# Substitutions in a minibinder against a Bacillota pyridoxamine 5'-phosphate oxidase N-terminal domain-containing protein

Target sequence: MSKVYEFLKECGYFYVLTFNEDFPAGRPFGAVMEYNNKLYISTNNENQAHKQLRKNSNIQILSKKDGTREWLRVTGNAVECDDLKLKQMMLDECPVLLNHFSSVHDERYLLFEVNVLKVDFHK

Starting binder, 71 residues: MRDLSPEEKMDVASAALLRFMERLDDGNATEEEVEAAWQRMDRVYAALGYPGLNASGFTLEEAVEAVREYR

A model of the two together, with the target as the first chain:
Amino acid sequence: MSKVYEFLKECGYFYVLTFNEDFPAGRPFGAVMEYNNKLYISTNNENQAHKQLRKNSNIQILSKKDGTREWLRVTGNAVECDDLKLKQMMLDECPVLLNHFSSVHDERYLLFEVNVLKVDFHK
Amino acid sequence: MRDLSPEEKMDVASAALLRFMERLDDGNATEEEVEAAWQRMDRVYAALGYPGLNASGFTLEEAVEAVREYR
Repeated sequence: MSKVYEFLKECGYFYVLTFNEDFPAGRPFGAVMEYNNKLYISTNNENQAHKQLRKNSNIQILSKKDGTREWLRVTGNAVECDDLKLKQMMLDECPVLLNHFSSVHDERYLLFEVNVLKVDFHK
Repeated sequence: MRDLSPEEKMDVASAALLRFMERLDDGNATEEEVEAAWQRMDRVYAALGYPGLNASGFTLEEAVEAVREYR
């Protein structure tokens, strides 16, 4: 797990792919936290990603190191997490999120726990 | 011709996205080359049955803006 987290943090941004019905949809994310051997990502309630994950929790996270052929693909499930302590920890670790959200009490701020099922590293 | 499973569609979509990221990160790529790579990826998504990235509201400009925000 820490190797996956370190790769994602080093890259600075990554893409999150979800299912829009039966079709893949992707968009960039940049905030990730590792806690208790699990990954956490954030989105807002105005983005289609959370609606898609609520319907189908299957997720892929795709990341690539700038200027190299190294990449990472994570396959797993993402489930919404309502724990305010974890949501505050995410804001503390990823302060860029405060450009979008006022606090843990911002109703637009959503946290998802990623259960990793498969990891593909390529060098 | 056989239909792809949802999982196979996701793998094809992620591979197309990876190829775009390689071009976006290429320090020698021109704006025209980056846009062409985006259009190729958009065509792959459309072929998978997605209505196209631009038609779905996820655009090249949004991709570039997100990279700038997180770097």

All structures and binding outcomes here come from computation, and none is measured.

1. E22D, in binder helix 1, is predicted to hurt binding. E22 lies against target K64, while the mutant cannot be placed on the target with confidence. Aspartate keeps the charge but is one methylene shorter, so reach may matter here. The starting design remains the running best.

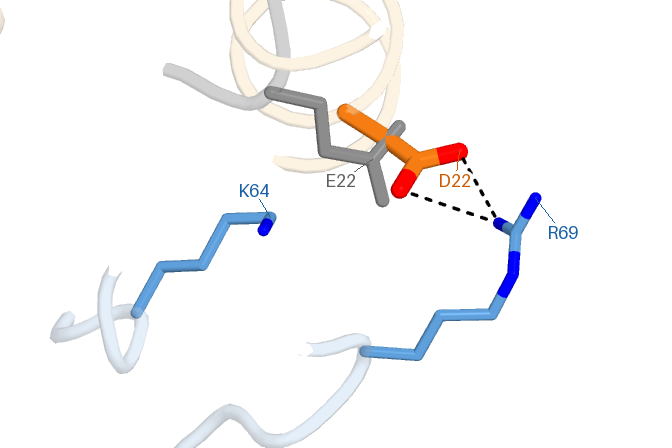
E22D near target K64 and R69, with the old side chain gray, the new one orange and target residues blue. In every panel, a dashed line is a polar contact in that particular model; the description keeps to bonds found in a majority of the models.

2. Together, L18D in helix 1 and E62G in helix 3 push predicted binding downward. Binder L18 rests on target K64 and W71, whereas binder E62 only grazes target P28. The mutant's placement is uncertain. A carboxylate is a poor substitute for leucine beside a tryptophan ring, and glycine can loosen a helix, so either could be responsible. Neither is kept.

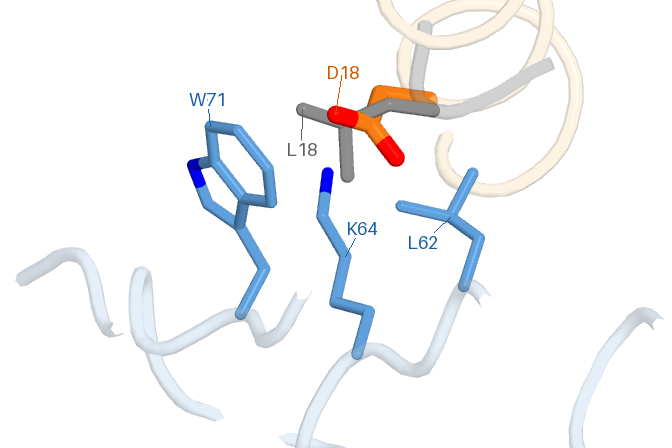
L18D beside target L62, K64 and W71.

3. Modeling suggests that with L24A the binder loses affinity for the target. L24, in helix 1, has only marginal contact with target Y13 and Y15, yet the mutant gives no reliable pose. The contacts do not explain this, though the leucine may support the binder's own fold. L24 stays.

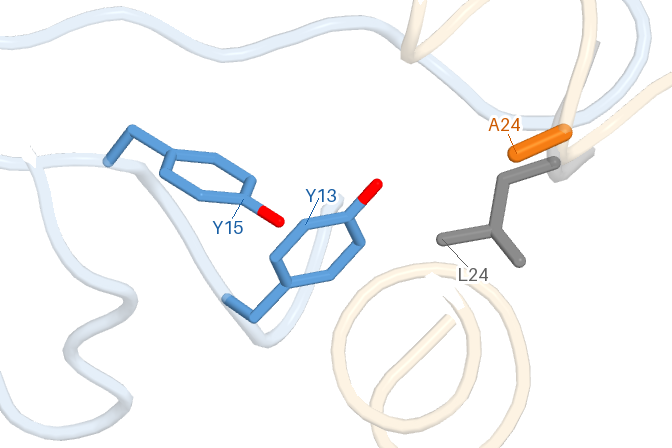
L24A beside target Y13 and Y15.

4. The complex bearing L17A and L18A is likely looser than with the running best. On helix 1, binder L17 meets target Y15 and L62, and binder L18 meets target K64 and W71. With both trimmed, no dependable arrangement emerges. Lost hydrophobic surface is a plausible cause, although the two contributions cannot be separated. Both leucines stay.

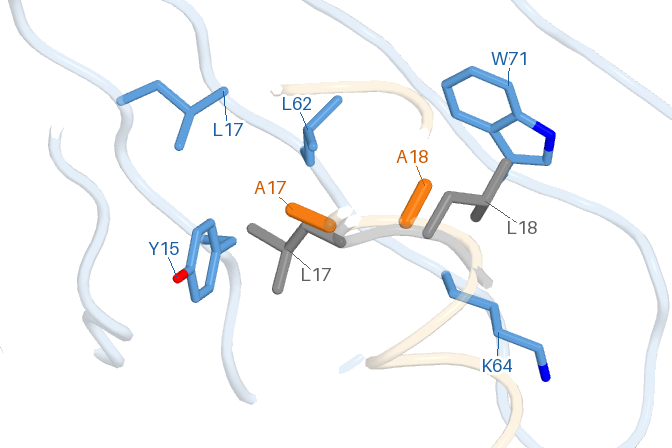
L17A and L18A with target Y15, L17, L62, K64 and W71.

5. Next is L18F alone. Predicted verdict: loss. Leucine's contacts with target K64 and W71 give way to an uncertain pose, even though phenylalanine is also hydrophobic. The site may need leucine's particular shape and have little room for a rigid ring. The running best is still the starting design.

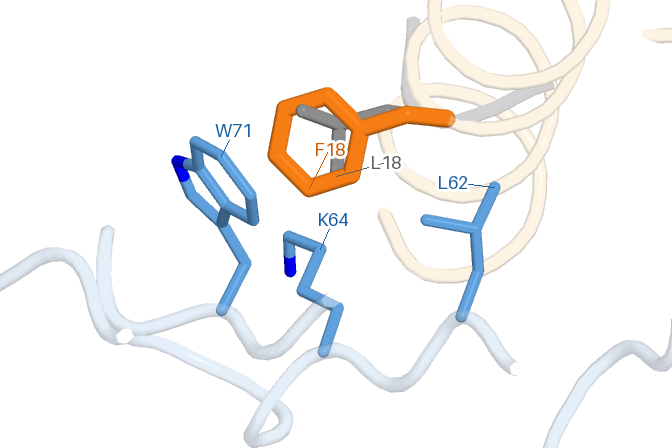
L18F beside target L62, K64 and W71.

6. The modeled interface with Y45W and G57E is likely better than that of the running best. In helix 2, Y45 only brushes target L17 and P24, whereas W45 sits against target L17, A25 and G26. In the following loop, G57 has no lasting contact, whereas E57 forms a salt bridge with target R27, hydrogen-bonds to Q52 and touches A25 and Q48. Binder L48 also gains contact with target P24. A larger ring and a complementary charge could both help, and this mutant cannot divide the credit. Both are carried forward.

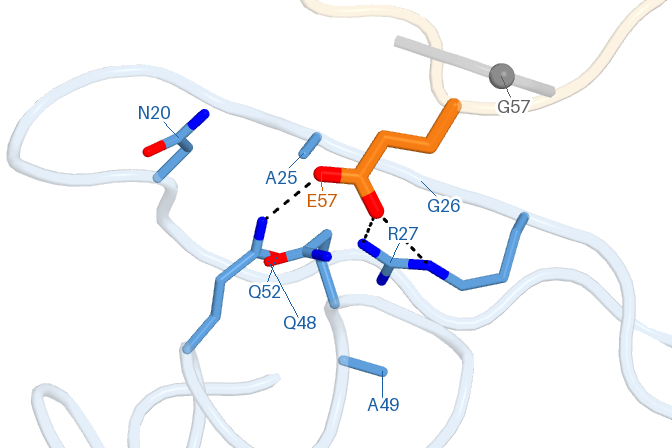
G57E, with the old binder laid onto the new pose, among target N20, A25, G26, R27, Q48, A49 and Q52.

7. F58M, in the same loop, hurts binding in the model. F58 lies across target Y15, G26, R27 and P28, and methionine keeps all but G26. A flat, rigid ring probably covers this stretch of strand better than a thin, flexible chain. F58 stays.

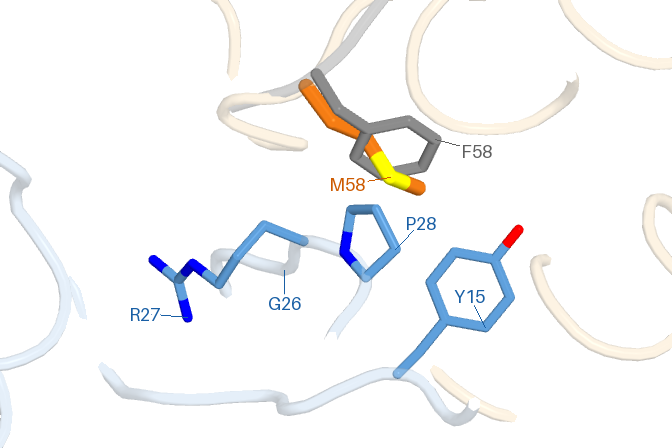
F58M against target Y15, G26, R27 and P28.

8. M10V with A55Q pushes predicted binding sharply downward. M10, in helix 1, nestles among target L17, T18, F19, P24 and Q60, while loop residue A55 lightly touches target P24, A25 and G26. The mutant has no trustworthy pose. Short, branched valine may leave methionine's niche unfilled, or glutamine may crowd the loop against the target. Neither is tested alone, and both are dropped.

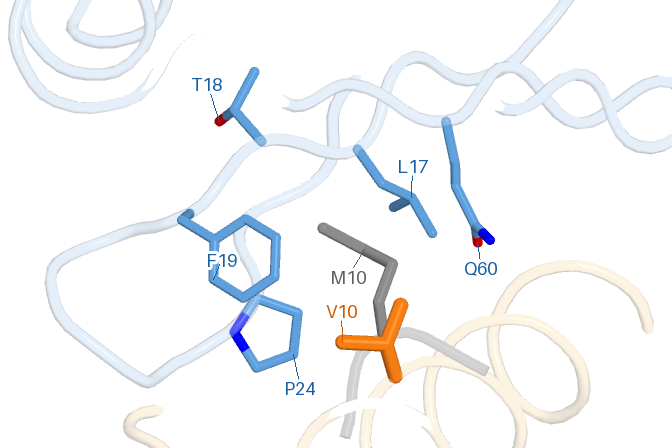
M10V among target L17, T18, F19, P24 and Q60.

9. Modeling suggests that with V67K, in helix 3, the binder gains affinity. V67 touches target Y13, and K67 keeps that contact while adding a salt bridge with target D66. Lysine appears to suit both neighbors, offering its methylenes to the ring and its amine to the carboxylate. This mutant becomes the running best.

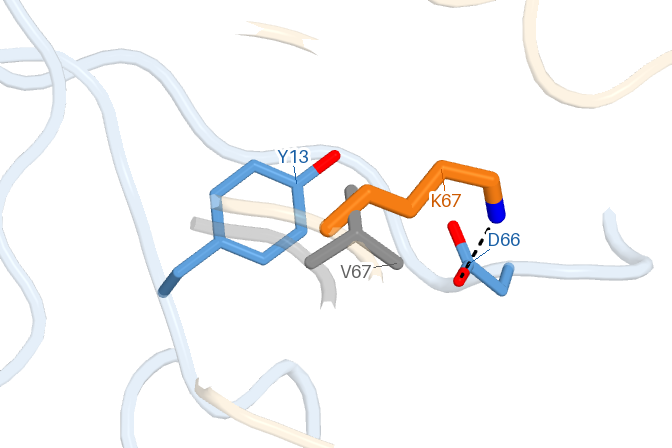
V67K beside target Y13 and D66.

10. The complex bearing K67R is likely about as tight as with the running best. Arginine reproduces both the packing on target Y13 and the salt bridge with target D66. The position seems to want a long, positive side chain, with little preference between the two. K67 is retained.

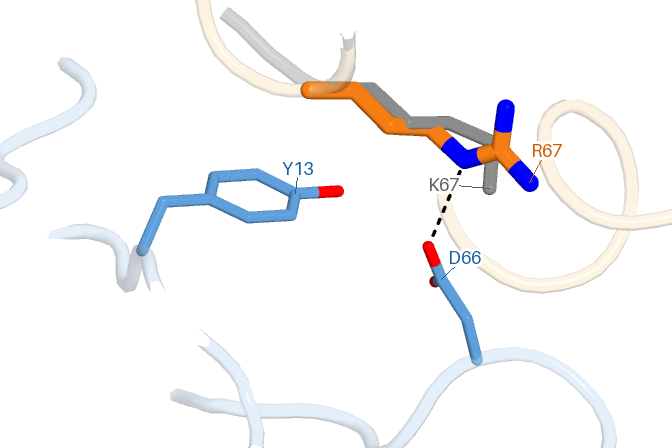
K67R beside target Y13 and D66.

11. Next is F58D. Predicted verdict: loss. Of the ring's contacts with target Y15, G26 and P28 in the running best, aspartate keeps only P28, and it makes no salt bridge with nearby target R27. Elsewhere, binder W45 picks up target P24 and binder Y70 picks up target F29, while binder K9 leaves P24. As with methionine, the likely cost is the missing aromatic face. F58 stays.

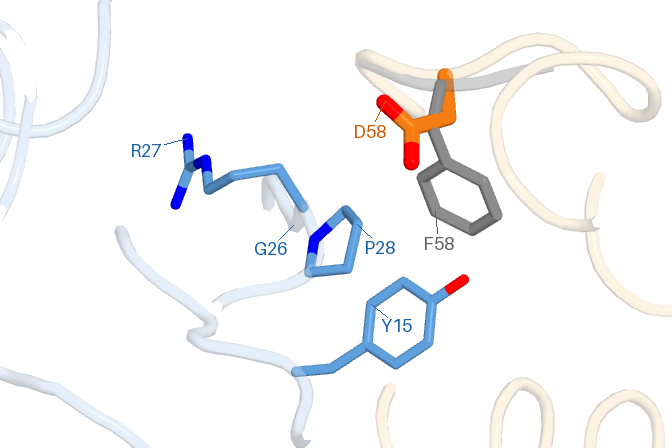
F58D against target Y15, G26, R27 and P28.

12. The modeled interface with L17F is likely worse than that of the running best. Phenylalanine touches the same target residues as leucine, Y15 and L62, but its helix 1 neighbors rearrange. Binder S14 and L18 gain target L62, and binder D11 gains a backbone hydrogen bond with target R73. Meanwhile binder K9, L18 and M21 lose target P24, K64 and L62, respectively. The bulkier ring may nudge the helix out of its preferred seat. The leucine is kept.

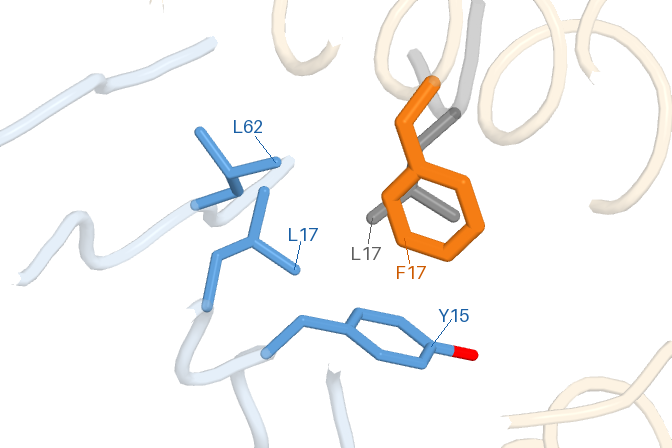
L17F against target Y15, L17 and L62.

13. E57D is predicted to neither help nor hurt binding appreciably. Aspartate keeps the salt bridge with target R27 but gives up the contacts with target A25 and Q48, the hydrogen bond to Q52 and a backbone hydrogen bond with G26. Binder R71 also loses its packing on target D66. Since so much can go at little cost, the charge pair is probably the main contribution of position 57. E57 remains.

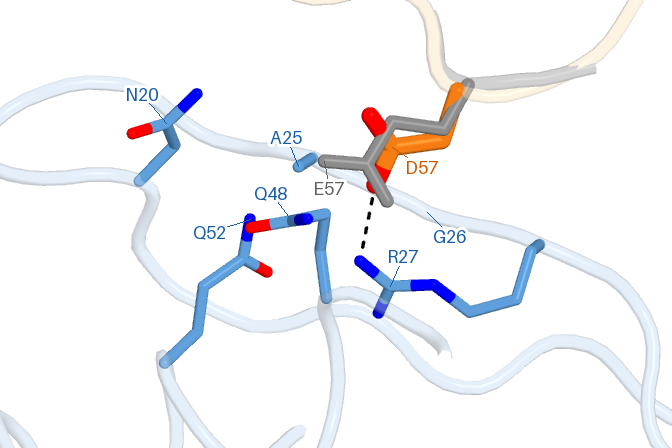
E57D among target N20, A25, G26, R27, Q48 and Q52.

14. L53E, in the loop after helix 2, pushes predicted binding upward. L53 leans on target F23, whereas E53 hydrogen-bonds to target N20. Binder Y50 gains contacts with target N20 and E21, and binder P6 with target D22, while binder W45 and E57 lose target A25. A polar side chain may let the loop settle better along this polar edge of the target, although the hydrogen bond cannot be separated from the other shifts. E53 joins the running best.

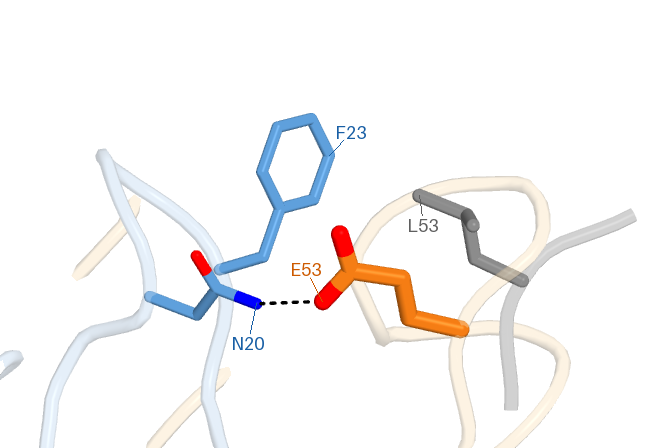
L53E beside target N20 and F23.

15. Modeling suggests that with A13V, in helix 1, the binder roughly retains its affinity. Both side chains touch target P24, but with valine present, binder L48 loses its contact with that proline. The extra bulk appears to be tolerated without adding anything overall. A13 stays.

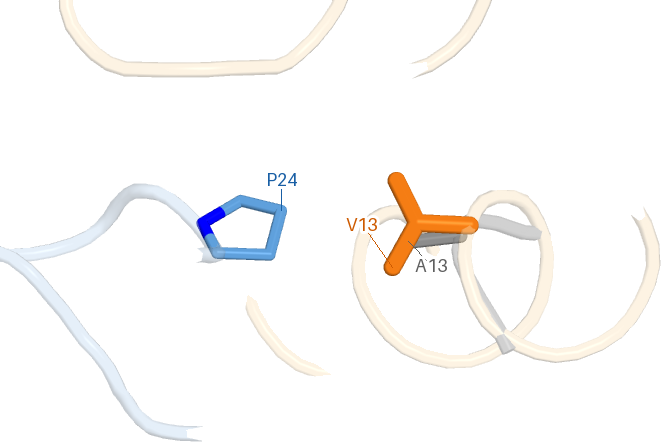
A13V against target P24.

16. The complex bearing E57G is likely looser than with the running best. Glycine only skims target G26, giving up the R27 salt bridge, the Q52 hydrogen bond and the Q48 contact. The loop shifts too: binder S56 replaces A55 and E57 in backbone bonding to target G26, binder E53 loses target N20, and binder Y50 loses target E21. Binder W45 gains target P24 and A25. This reversion shows that E57 contributes in its own right in the model and, read alongside E57D, points to the negative charge as the reason. E57 is kept.

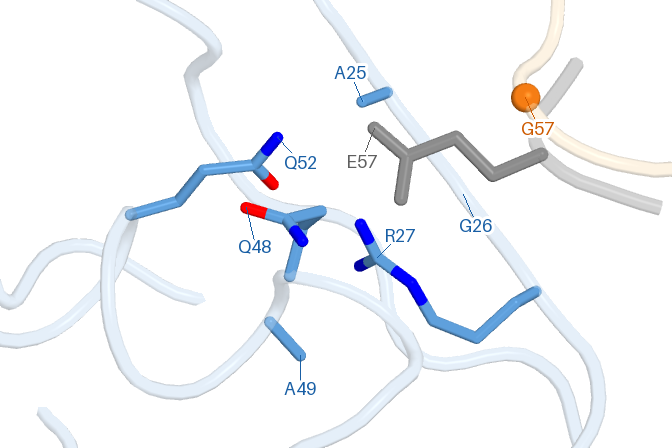
E57G among target A25, G26, R27, Q48, A49 and Q52.

17. Next is D25Q, in helix 1. Predicted verdict: large loss. D25 forms a salt bridge with target K64 and a hydrogen bond to the backbone of target G67, while sitting close to the like charge of target D66. Glutamine removes that repulsion, still touches D66 and hydrogen-bonds to K64 and its backbone, but the salt bridge and the G67 bond disappear. Farther away, binder P6, Y50 and E53 lose their contacts with target D22, E21 and N20, respectively, while binder W45 and E57 regain target A25. The short carboxylate seems to anchor the helix in a way that outweighs its awkward neighbor. D25 stays.

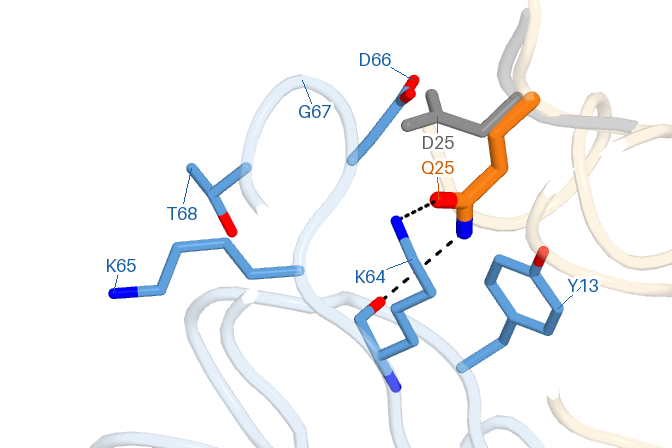
D25Q among target Y13, K64, K65, D66, G67 and T68.

The best design overall is the mutant from paragraph 14, which carries Y45W, L53E, G57E and V67K. Its interface is modeled with confidence, and it is predicted to bind far better than the starting design.

Final binder: MRDLSPEEKMDVASAALLRFMERLDDGNATEEEVEAAWQRMDRVWAALGYPGENASEFTLEEAVEAKREYR

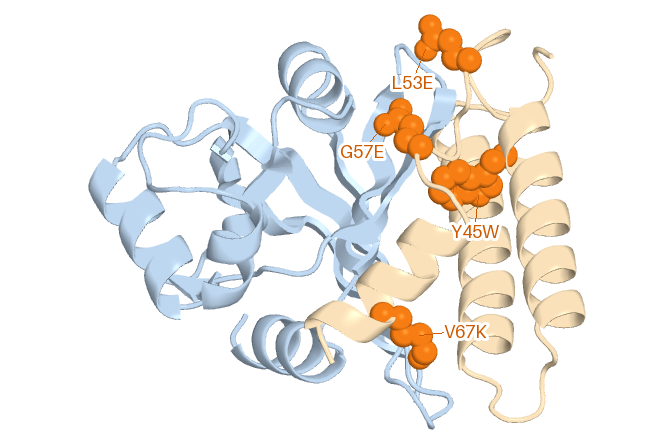
The whole final complex, with the target pale blue, the binder pale orange and the side chains that differ from the start as orange spheres.

Against this target, the predictions favor a closely fitted hydrophobic face on binder helix 1. M10 sits among target L17, T18, F19, P24 and Q60, binder L17 and M21 cover target Y15 and L62, and binder L18 meets target W71. Leucine is preferred to phenylalanine at both 17 and 18, while position 13 accepts alanine or valine. Aromatic rings serve elsewhere, most clearly F58 across target Y15 and G26 to P28. W45 lies on target L17 and G26, though its benefit is never isolated, and binder Y70 covers target G12, Y13, F29, G30 and V96 but is never varied.

Around that core, the predictions favor matched charges: aspartate at binder 25 for target K64, glutamate or aspartate at 57 for target R27, and lysine or arginine at 67 for target D66. Glutamate at 53, hydrogen-bonded to target N20, is preferred to leucine.

The models argue against replacing D25 with glutamine, returning 57 to glycine, swapping the F58 ring for methionine or aspartate, and shortening E22 or L24. The paired substitutions also advise caution about shrinking M10 or the two leucines at 17 and 18, although their individual costs are unresolved.